Engineer: How does a binder cover a greasy patch while satisfying the charged side chains and exposed backbone around it? That is the problem at this site on an anti-sigma factor antagonist from Actinomycetes.

The target sequence is MLGFIVESNPQDHELHWTAHPTSEGLIVQVFGQVDAHNEADWQRMLDESAVAVPEGSLLIVDCGSLDFMSCGALMALAKQAVDSRQRGVTVRLVITQPSICRVITECGMDDAVSAHPDLDSALNGGDPP

The starting design, an 83-residue helical minibinder, is SLMKKLLFRIAKTVKKLKEYLSKYGDDPEWREVIQELQKIPDDLFYMVADAESIEELKKIEKLLEEGEKDVKELEKLIKRKVN

Structure prediction before any mutation:
């Protein structure tokens, strides 16, 4: 369901996303910013995406166009990845911010969610460049 | 490591503030205070992630201690008003 809500309102840094079904599962591309005011919307996006993605398949959360991610948003993603693994769903993150990548490594979150520099890396089985 | 310990404490603060927002955020006055406090762990999160020395981490630790005290003050105020 490409581009079903892209338009009228997000003229600045408002959180929005598009979902793209693939043969391997689902890619969710995220734009704007996630902060404390909209973490509920972030959580809803994660919950809906996890339900929409088939068991045993791949959920890619592409944050390459996301300007800011709160600590709470990252924690919610990691928790969703742990929960989704119980259904055989693999969660991968596209993100380039060195700070987020460092946190994922230092906190051991990479057991649940792997970080990738671009979509091609996330699709090709988790080998970082 | 000190970095990992600080990140864990920040995560704990984030979780606690989210729980308070969930429980008390229907009251606009509480919601405003809680959401203002939520900015503290987000700022500290990136400061810790970007720190390049133990000296920087120790400075951030002092800031985190102040943020943690602010959250404890919120807890006291909530308990008094709710009860």
């Amino acid at each position: 369901m490409l581009g079903f809500i892209v338009e009228s309102n997000p003229q600045d840094h408002e959180l929005h996303w598009t979902a793209h079904p693939t043969s391997e599962g689902l890619i969710v591309q995220v734009f704007g910013q996630v902060d404390a005011h909209n973490e509920a919307d972030w959580q809803r996006m994660l919950d809906e995406s996890a339900v929409a993605v088939p068991e045993g398949s791949l959920l890619i959360v592409d944050c390459g166009s996301l300007d800011f991610m709160s600590c709470g948003a990252l924690m919610a993603l990691a928790k969703q990845a742990v929960d989704s693994r119980q259904r055989g769903v693999t969660v991968r993150l596209v993100i380039t911010q060195p700070s987020i990548c460092r946190v994922i490594t230092e906190c051991g979150m990479d057991d649940a969610v792997s970080a990738h520099p671009d979509l091609d890396s996330a699709l090709n089985g988790g080998d970082p460049p | 490591s000190l970095m990992k310990k600080l990140l864990f404490r920040i995560a704990k603060t984030v979780k606690k503030l989210k729980e308070y927002l969930s429980k008390y955020g229907d009251d606009p006055e509480w919601r405003e205070v809680i959401q203002e406090l939520q900015k503290i762990p987000d700022d500290l999160f990136y400061m810790v992630a970007d720190a390049e020395s133990i000296e920087e981490l120790k400075k951030i630790e002092k800031l985190l201690e102040e943020g943690e005290k602010d959250v404890k003050e919120l807890e006291k105020l909530i308990k008094r008003k709710v009860n």

Analyst: The binder meets the site with its first two helices. All structures and binding outcomes here are computer predictions, not measurements. Each mutant is compared with the template, meaning the best design so far.

Engineer: In helix 1, the binder's Met3 lies against the target's Arg102 and Glu106. What does Met3→Ala do?

Analyst: It is expected to hurt. Alanine only grazes Glu106, and the binder's Asp50 loses its hydrogen bond to the target's Ser99. Methionine probably supplies the length needed to rest along those two charged side chains.

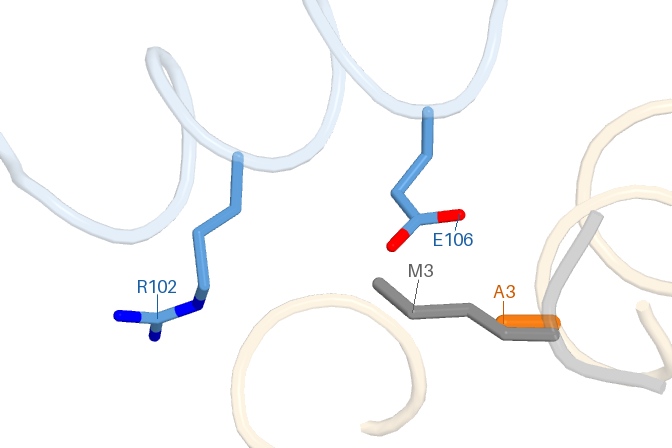
Met3→Ala near target Arg102 and Glu106, with the old side chain gray, the new one orange and target residues blue. Throughout, dashed lines are the polar contacts of just the one model drawn; some don't hold up in repeat predictions, and the text doesn't count them.

Engineer: Asp42, in the binder's helix 2, touches the target's Ser70 and hydrogen-bonds to the Cys71 backbone, but sits near the like charge of Glu39. What about Asp42→Asn?

Analyst: Predicted binding is weaker. Asparagine keeps the Ser70 contact and the backbone bond while removing the repulsion, so the contacts alone don't explain it. A charged carboxylate may be the better partner for that backbone.

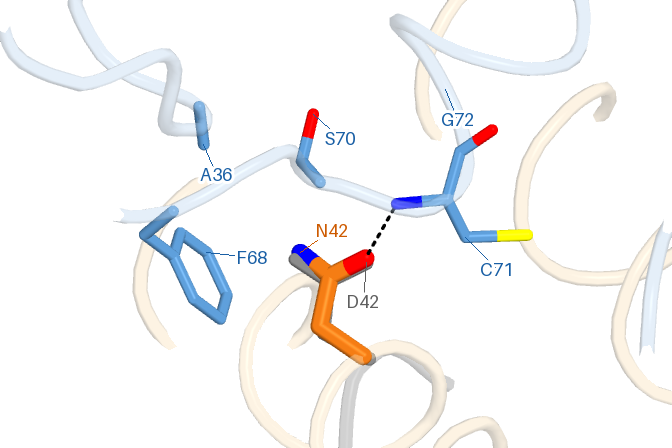
Asp42→Asn among target Ala36, Phe68, Ser70, Cys71 and Gly72.

Engineer: The binder's Leu7, in helix 1, rests on the target's Val103 and Cys107. How does Leu7→Asp fare?

Analyst: It comes out far behind in the prediction. No reliable bound arrangement emerges, so its contacts are unknown. The likely cost is pulling a charge out of water and pressing it against a nonpolar surface.

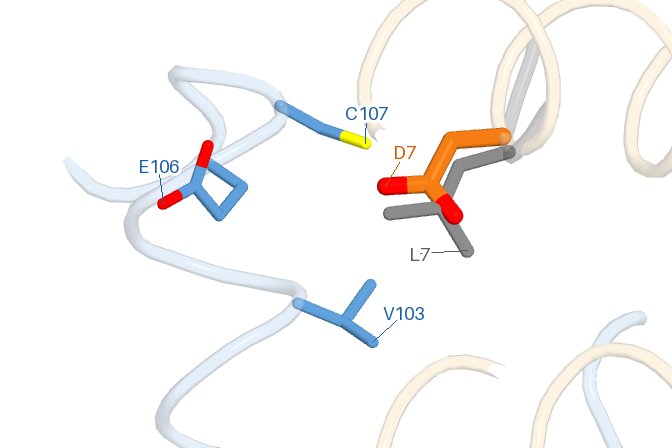
Leu7→Asp laid onto the template's pose, beside target Val103, Glu106 and Cys107.

Engineer: And Leu7→Trp, facing that same pair?

Analyst: That swap is predicted to destabilize the complex. Tryptophan keeps both contacts and reaches the target's Glu106, but the bond from binder Asp50 to target Ser99 disappears. The bulky ring may shift how the binder sits, which would make size matter here as well as greasiness.

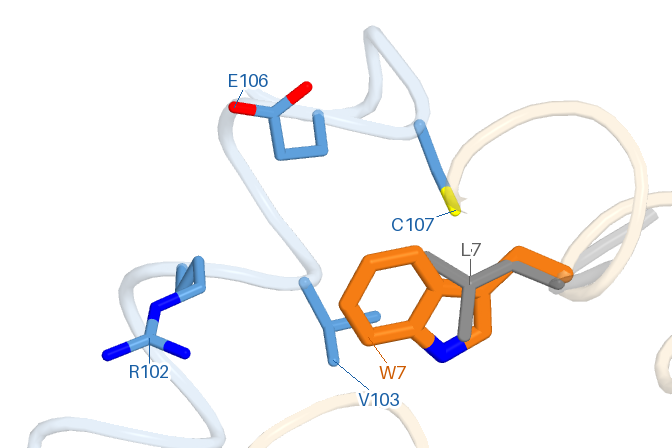
Leu7→Trp with target Arg102, Val103, Glu106 and Cys107.

Engineer: Back at the binder's Asp42, beside the target's Ser70 and Cys71, what happens with Asp42→Gln?

Analyst: This mutant comes out behind in the prediction. Glutamine retains the Ser70 contact and backbone bond and adds the target's Phe68, while binder Phe45 loses touch with target Leu74. As with asparagine, a neutral amide seems a poor substitute for the carboxylate.

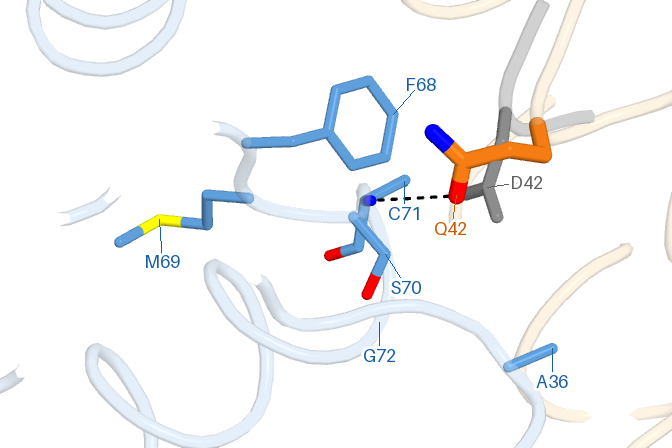
Asp42→Gln among target Ala36, Phe68, Met69, Ser70, Cys71 and Gly72.

Engineer: Gln35, in the binder's helix 2, leans on His37 in a target loop. What does Gln35→Ser change?

Analyst: Predicted binding is about the same, so the template stays. Serine hardly reaches His37, and binder Asp42 is no longer close to target Glu39. Either glutamine's contact is worth little, or the two changes offset each other.

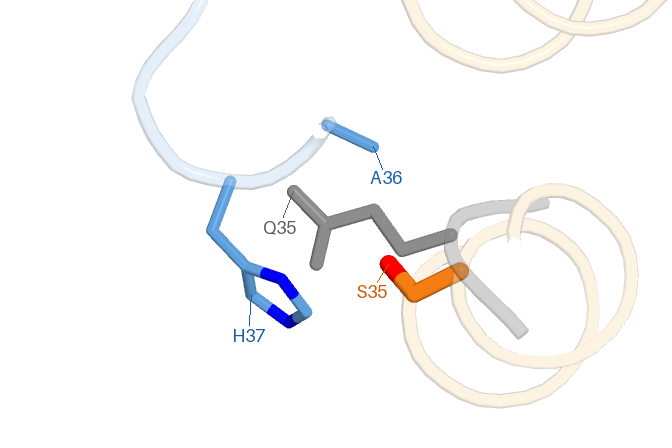
Gln35→Ser beside target Ala36 and His37.

Engineer: What about Gln35→Tyr, at the same contact with His37?

Analyst: Predicted binding is much stronger, and this mutant becomes the template. Tyrosine covers both Ala36 and His37 of the target. The binder's Asp42 also gains contact with target Phe68 and is no longer near Glu39. Serine relieves that repulsion too without a predicted gain, so the likelier cause is the broad ring lying against the loop.

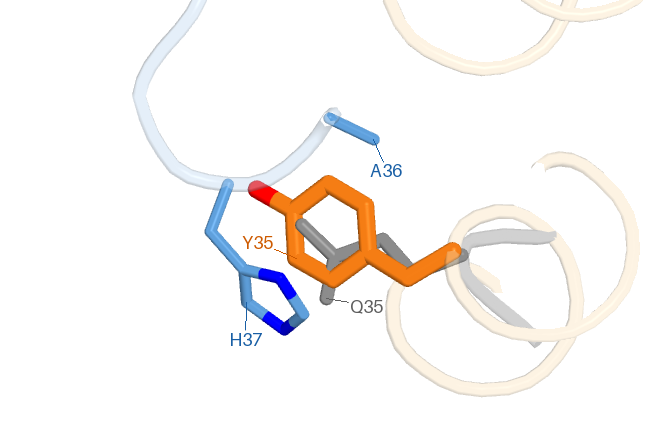
Gln35→Tyr beside target Ala36 and His37, with the old binder laid onto the new pose.

Engineer: With Tyr35 carried forward, consider Trp30→Ile. That tryptophan in the binder's helix 2 has no lasting contact with the target.

Analyst: The swap is expected to hurt. Isoleucine makes no lasting contact either, yet binder Phe45 loses target Ile100, and binder Asp50 loses its bond to Ser99. Tryptophan may support the binder's own fold and so position residues farther along the helix.

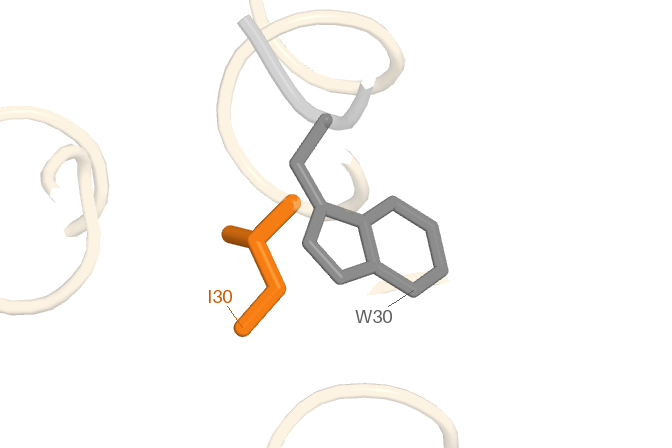
Trp30→Ile, with no target residue close enough to draw.

Engineer: The binder's Pro41, also in helix 2, likewise lacks a steady partner on the target. How does Pro41→Phe do?

Analyst: It comes out ahead in the prediction and joins Tyr35 in the template. Phenylalanine doesn't settle against the target itself, but in helix 1, Lys4 now meets target Glu106 and Phe8 meets target Cys107. Binder Phe45 gives up target Leu74. Proline lacks the backbone hydrogen that a helix uses for bonding, so replacing it may steady helix 2, or the new ring may improve packing within the binder.

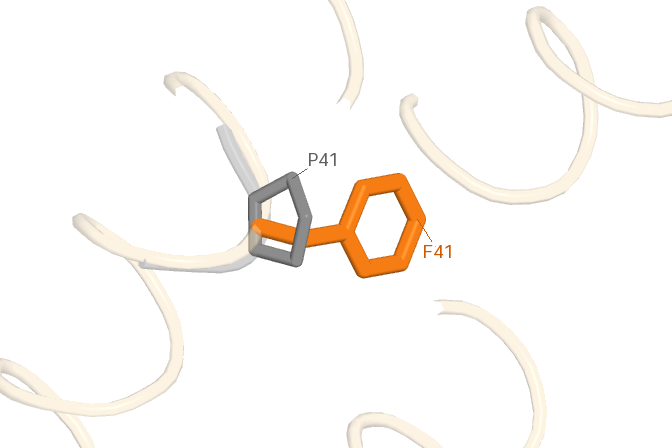
Pro41→Phe, with no target residue near enough to show.

Engineer: So the binder's Lys4 now lies against the target's Glu106. What follows from Lys4→Gly?

Analyst: Weaker predicted binding. Glycine only brushes Glu106, and the binder's Ala11, Phe45 and Asp50 lose their respective contacts with the target's Met75, Ile100 and Ser99. Such scattered losses suggest that flexible glycine loosens the helix, beyond simply removing a side chain.

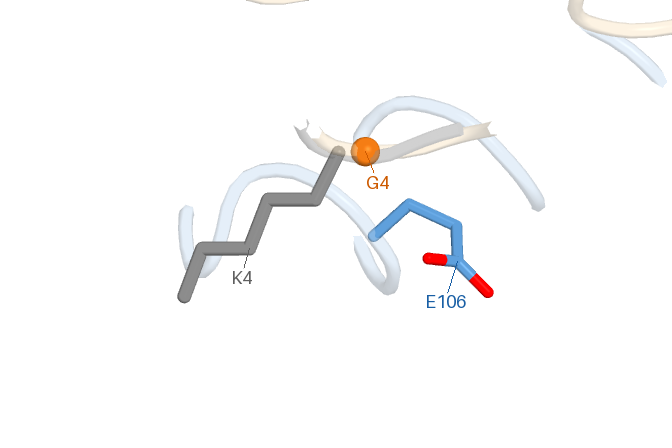
Lys4→Gly beside target Glu106.

Engineer: A turn along, the binder's Phe8 touches the target's Cys107. What does Phe8→Tyr do?

Analyst: It comes out level in the prediction, and Phe8 stays. Tyrosine has no consistent contact with the target, which suggests that this touch on Cys107 contributes little.

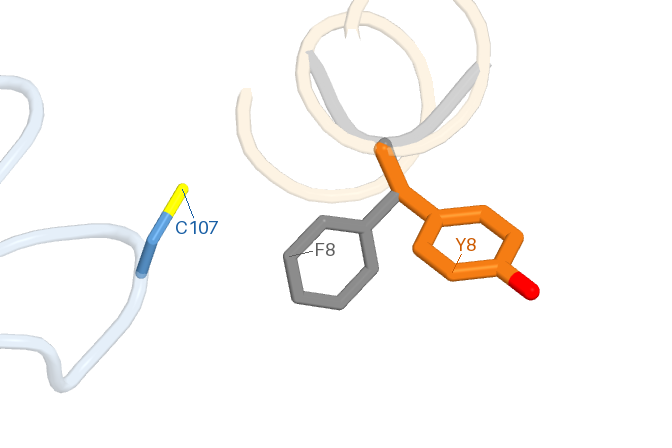
Phe8→Tyr beside target Cys107.

Engineer: Phe45, in the binder's helix 2, sits against the target's Cys71, Ile100 and Val103. And Phe45→Tyr?

Analyst: It is predicted to destabilize the complex. Tyrosine holds Cys71 and Val103 but loses Ile100. Binder Asp50 also loses its bond to target Ser99, although binder Lys15 gains contact with target Met75. The added hydroxyl is probably awkward to accommodate in such nonpolar surroundings.

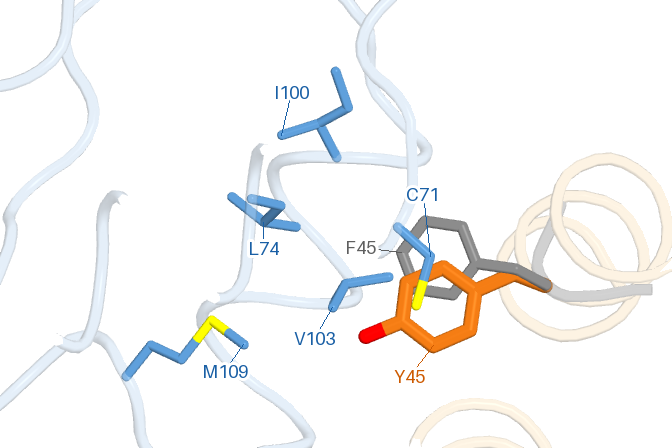
Phe45→Tyr among target Cys71, Leu74, Ile100, Val103 and Met109.

Engineer: Ile54 is in the binder's helix 3, with no regular target contact. What about Ile54→Glu?

Analyst: Predicted binding is essentially unchanged, and the swap is not kept. Glutamate doesn't engage the target either, so the charge is presumably tolerated because it lies outside the interface.

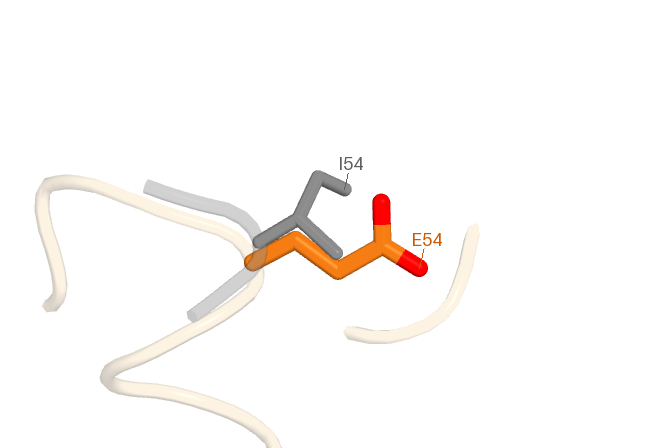
Ile54→Glu, with no target residue within drawing range.

Engineer: In this template, binder Asp42 touches the target's Phe68 and Ser70 and still bonds to the Cys71 backbone. How does Asp42→Val fare?

Analyst: It is expected to hurt badly, and the modelled complex is too uncertain to read contacts from. Valine's side chain cannot hydrogen-bond, and its branching suits helices poorly. Both amides keep the backbone bond and suffer less in their comparisons, so losing that bond is a plausible cause.

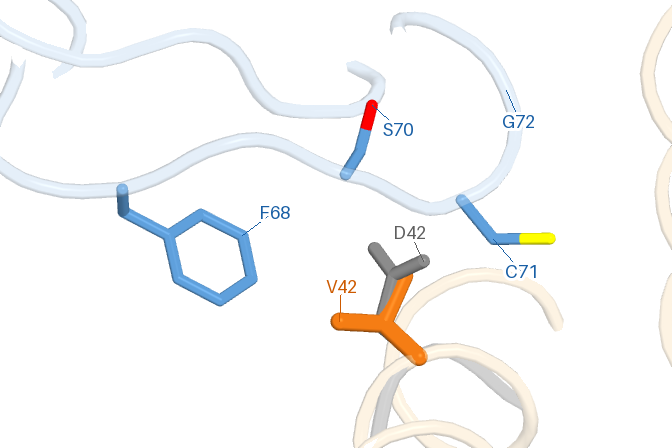
Asp42→Val laid onto the template's pose, among target Phe68, Ser70, Cys71 and Gly72.

Engineer: The binder's Leu21, in helix 1, just skims the target's Ala36. What does Leu21→Ile do?

Analyst: It is expected neither to help nor to hurt, so leucine remains. Isoleucine has no persistent target contact, and binder Ala11 loses target Met75. Neither contact seems decisive here.

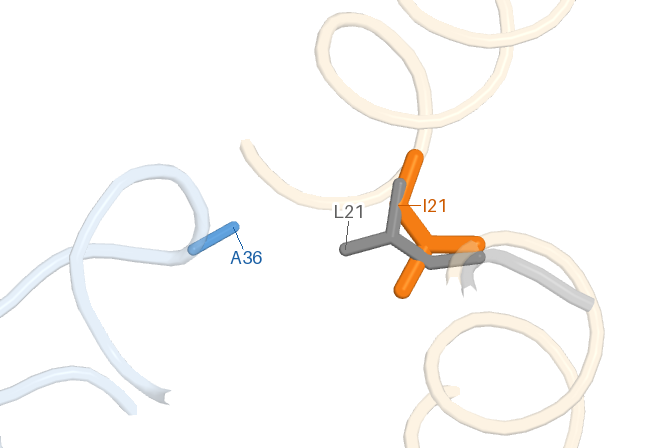
Leu21→Ile near target Ala36.

Engineer: And Phe45→Leu, where the binder's ring meets the target's Cys71, Ile100 and Val103?

Analyst: The prediction puts it about even with the template, which keeps Phe45. Leucine touches Cys71 and Val103 but not Ile100. Binder Leu7 picks up target Glu106 as Lys4 lets it go, and binder Ala11 loses target Met75. Since leucine and tyrosine both lose Ile100, tyrosine's predicted setback more likely reflects its polarity or extra length.

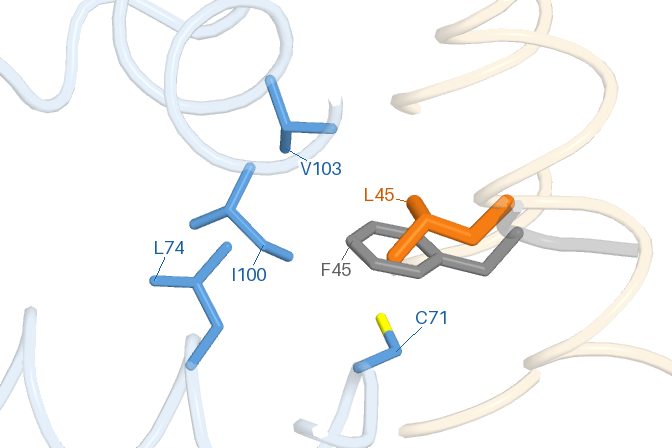
Phe45→Leu among target Cys71, Leu74, Ile100 and Val103.

Engineer: Which design is best overall?

Analyst: Gln35→Tyr + Pro41→Phe, whose predicted binding is much stronger than the starting design's, with a confidently modelled interface.

Its sequence is SLMKKLLFRIAKTVKKLKEYLSKYGDDPEWREVIYELQKIFDDLFYMVADAESIEELKKIEKLLEEGEKDVKELEKLIKRKVN

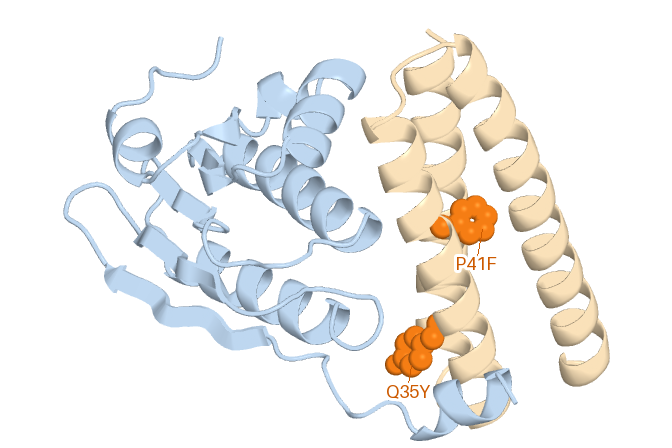
The whole final complex, with the target pale blue, the binder pale orange and the changed side chains, Tyr35 and Phe41, as orange spheres.

Engineer: What does this target want from a binder?

Analyst: The predictions favor nonpolar side chains of fitting size on the greasy patch: leucine at binder position 7 against the target's Val103 and Cys107, and phenylalanine or leucine at 45 against Cys71 and Val103. Toward the target's loops, they favor tyrosine at 35 over Ala36 and His37, and aspartate at 42 beside Ser70, bonding to the Cys71 backbone. The long side chains of binder Met3 and Lys4 suit the edge around target Glu106. Behind the interface, the predictions prefer tryptophan to isoleucine at 30 and phenylalanine to proline at 41.

Other modelled contacts are not probed by any swap. Binder Val14 rests on target Cys71 and Met75, and binder Tyr46 lies against target Phe68, Ser99 and Ile100 while bonding to the Met69 backbone. Salt bridges join binder Lys18 to target Glu39 and binder Asp50 to target Arg102.

The choices to avoid most, by these predictions, are aspartate at 7 and valine at 42, which put a charge on a nonpolar surface and a nonpolar group where a hydrogen bond belongs. Smaller but clear predicted penalties come with tryptophan at 7, an amide at 42, tyrosine at 45, and trimming the side chain at 3 or 4.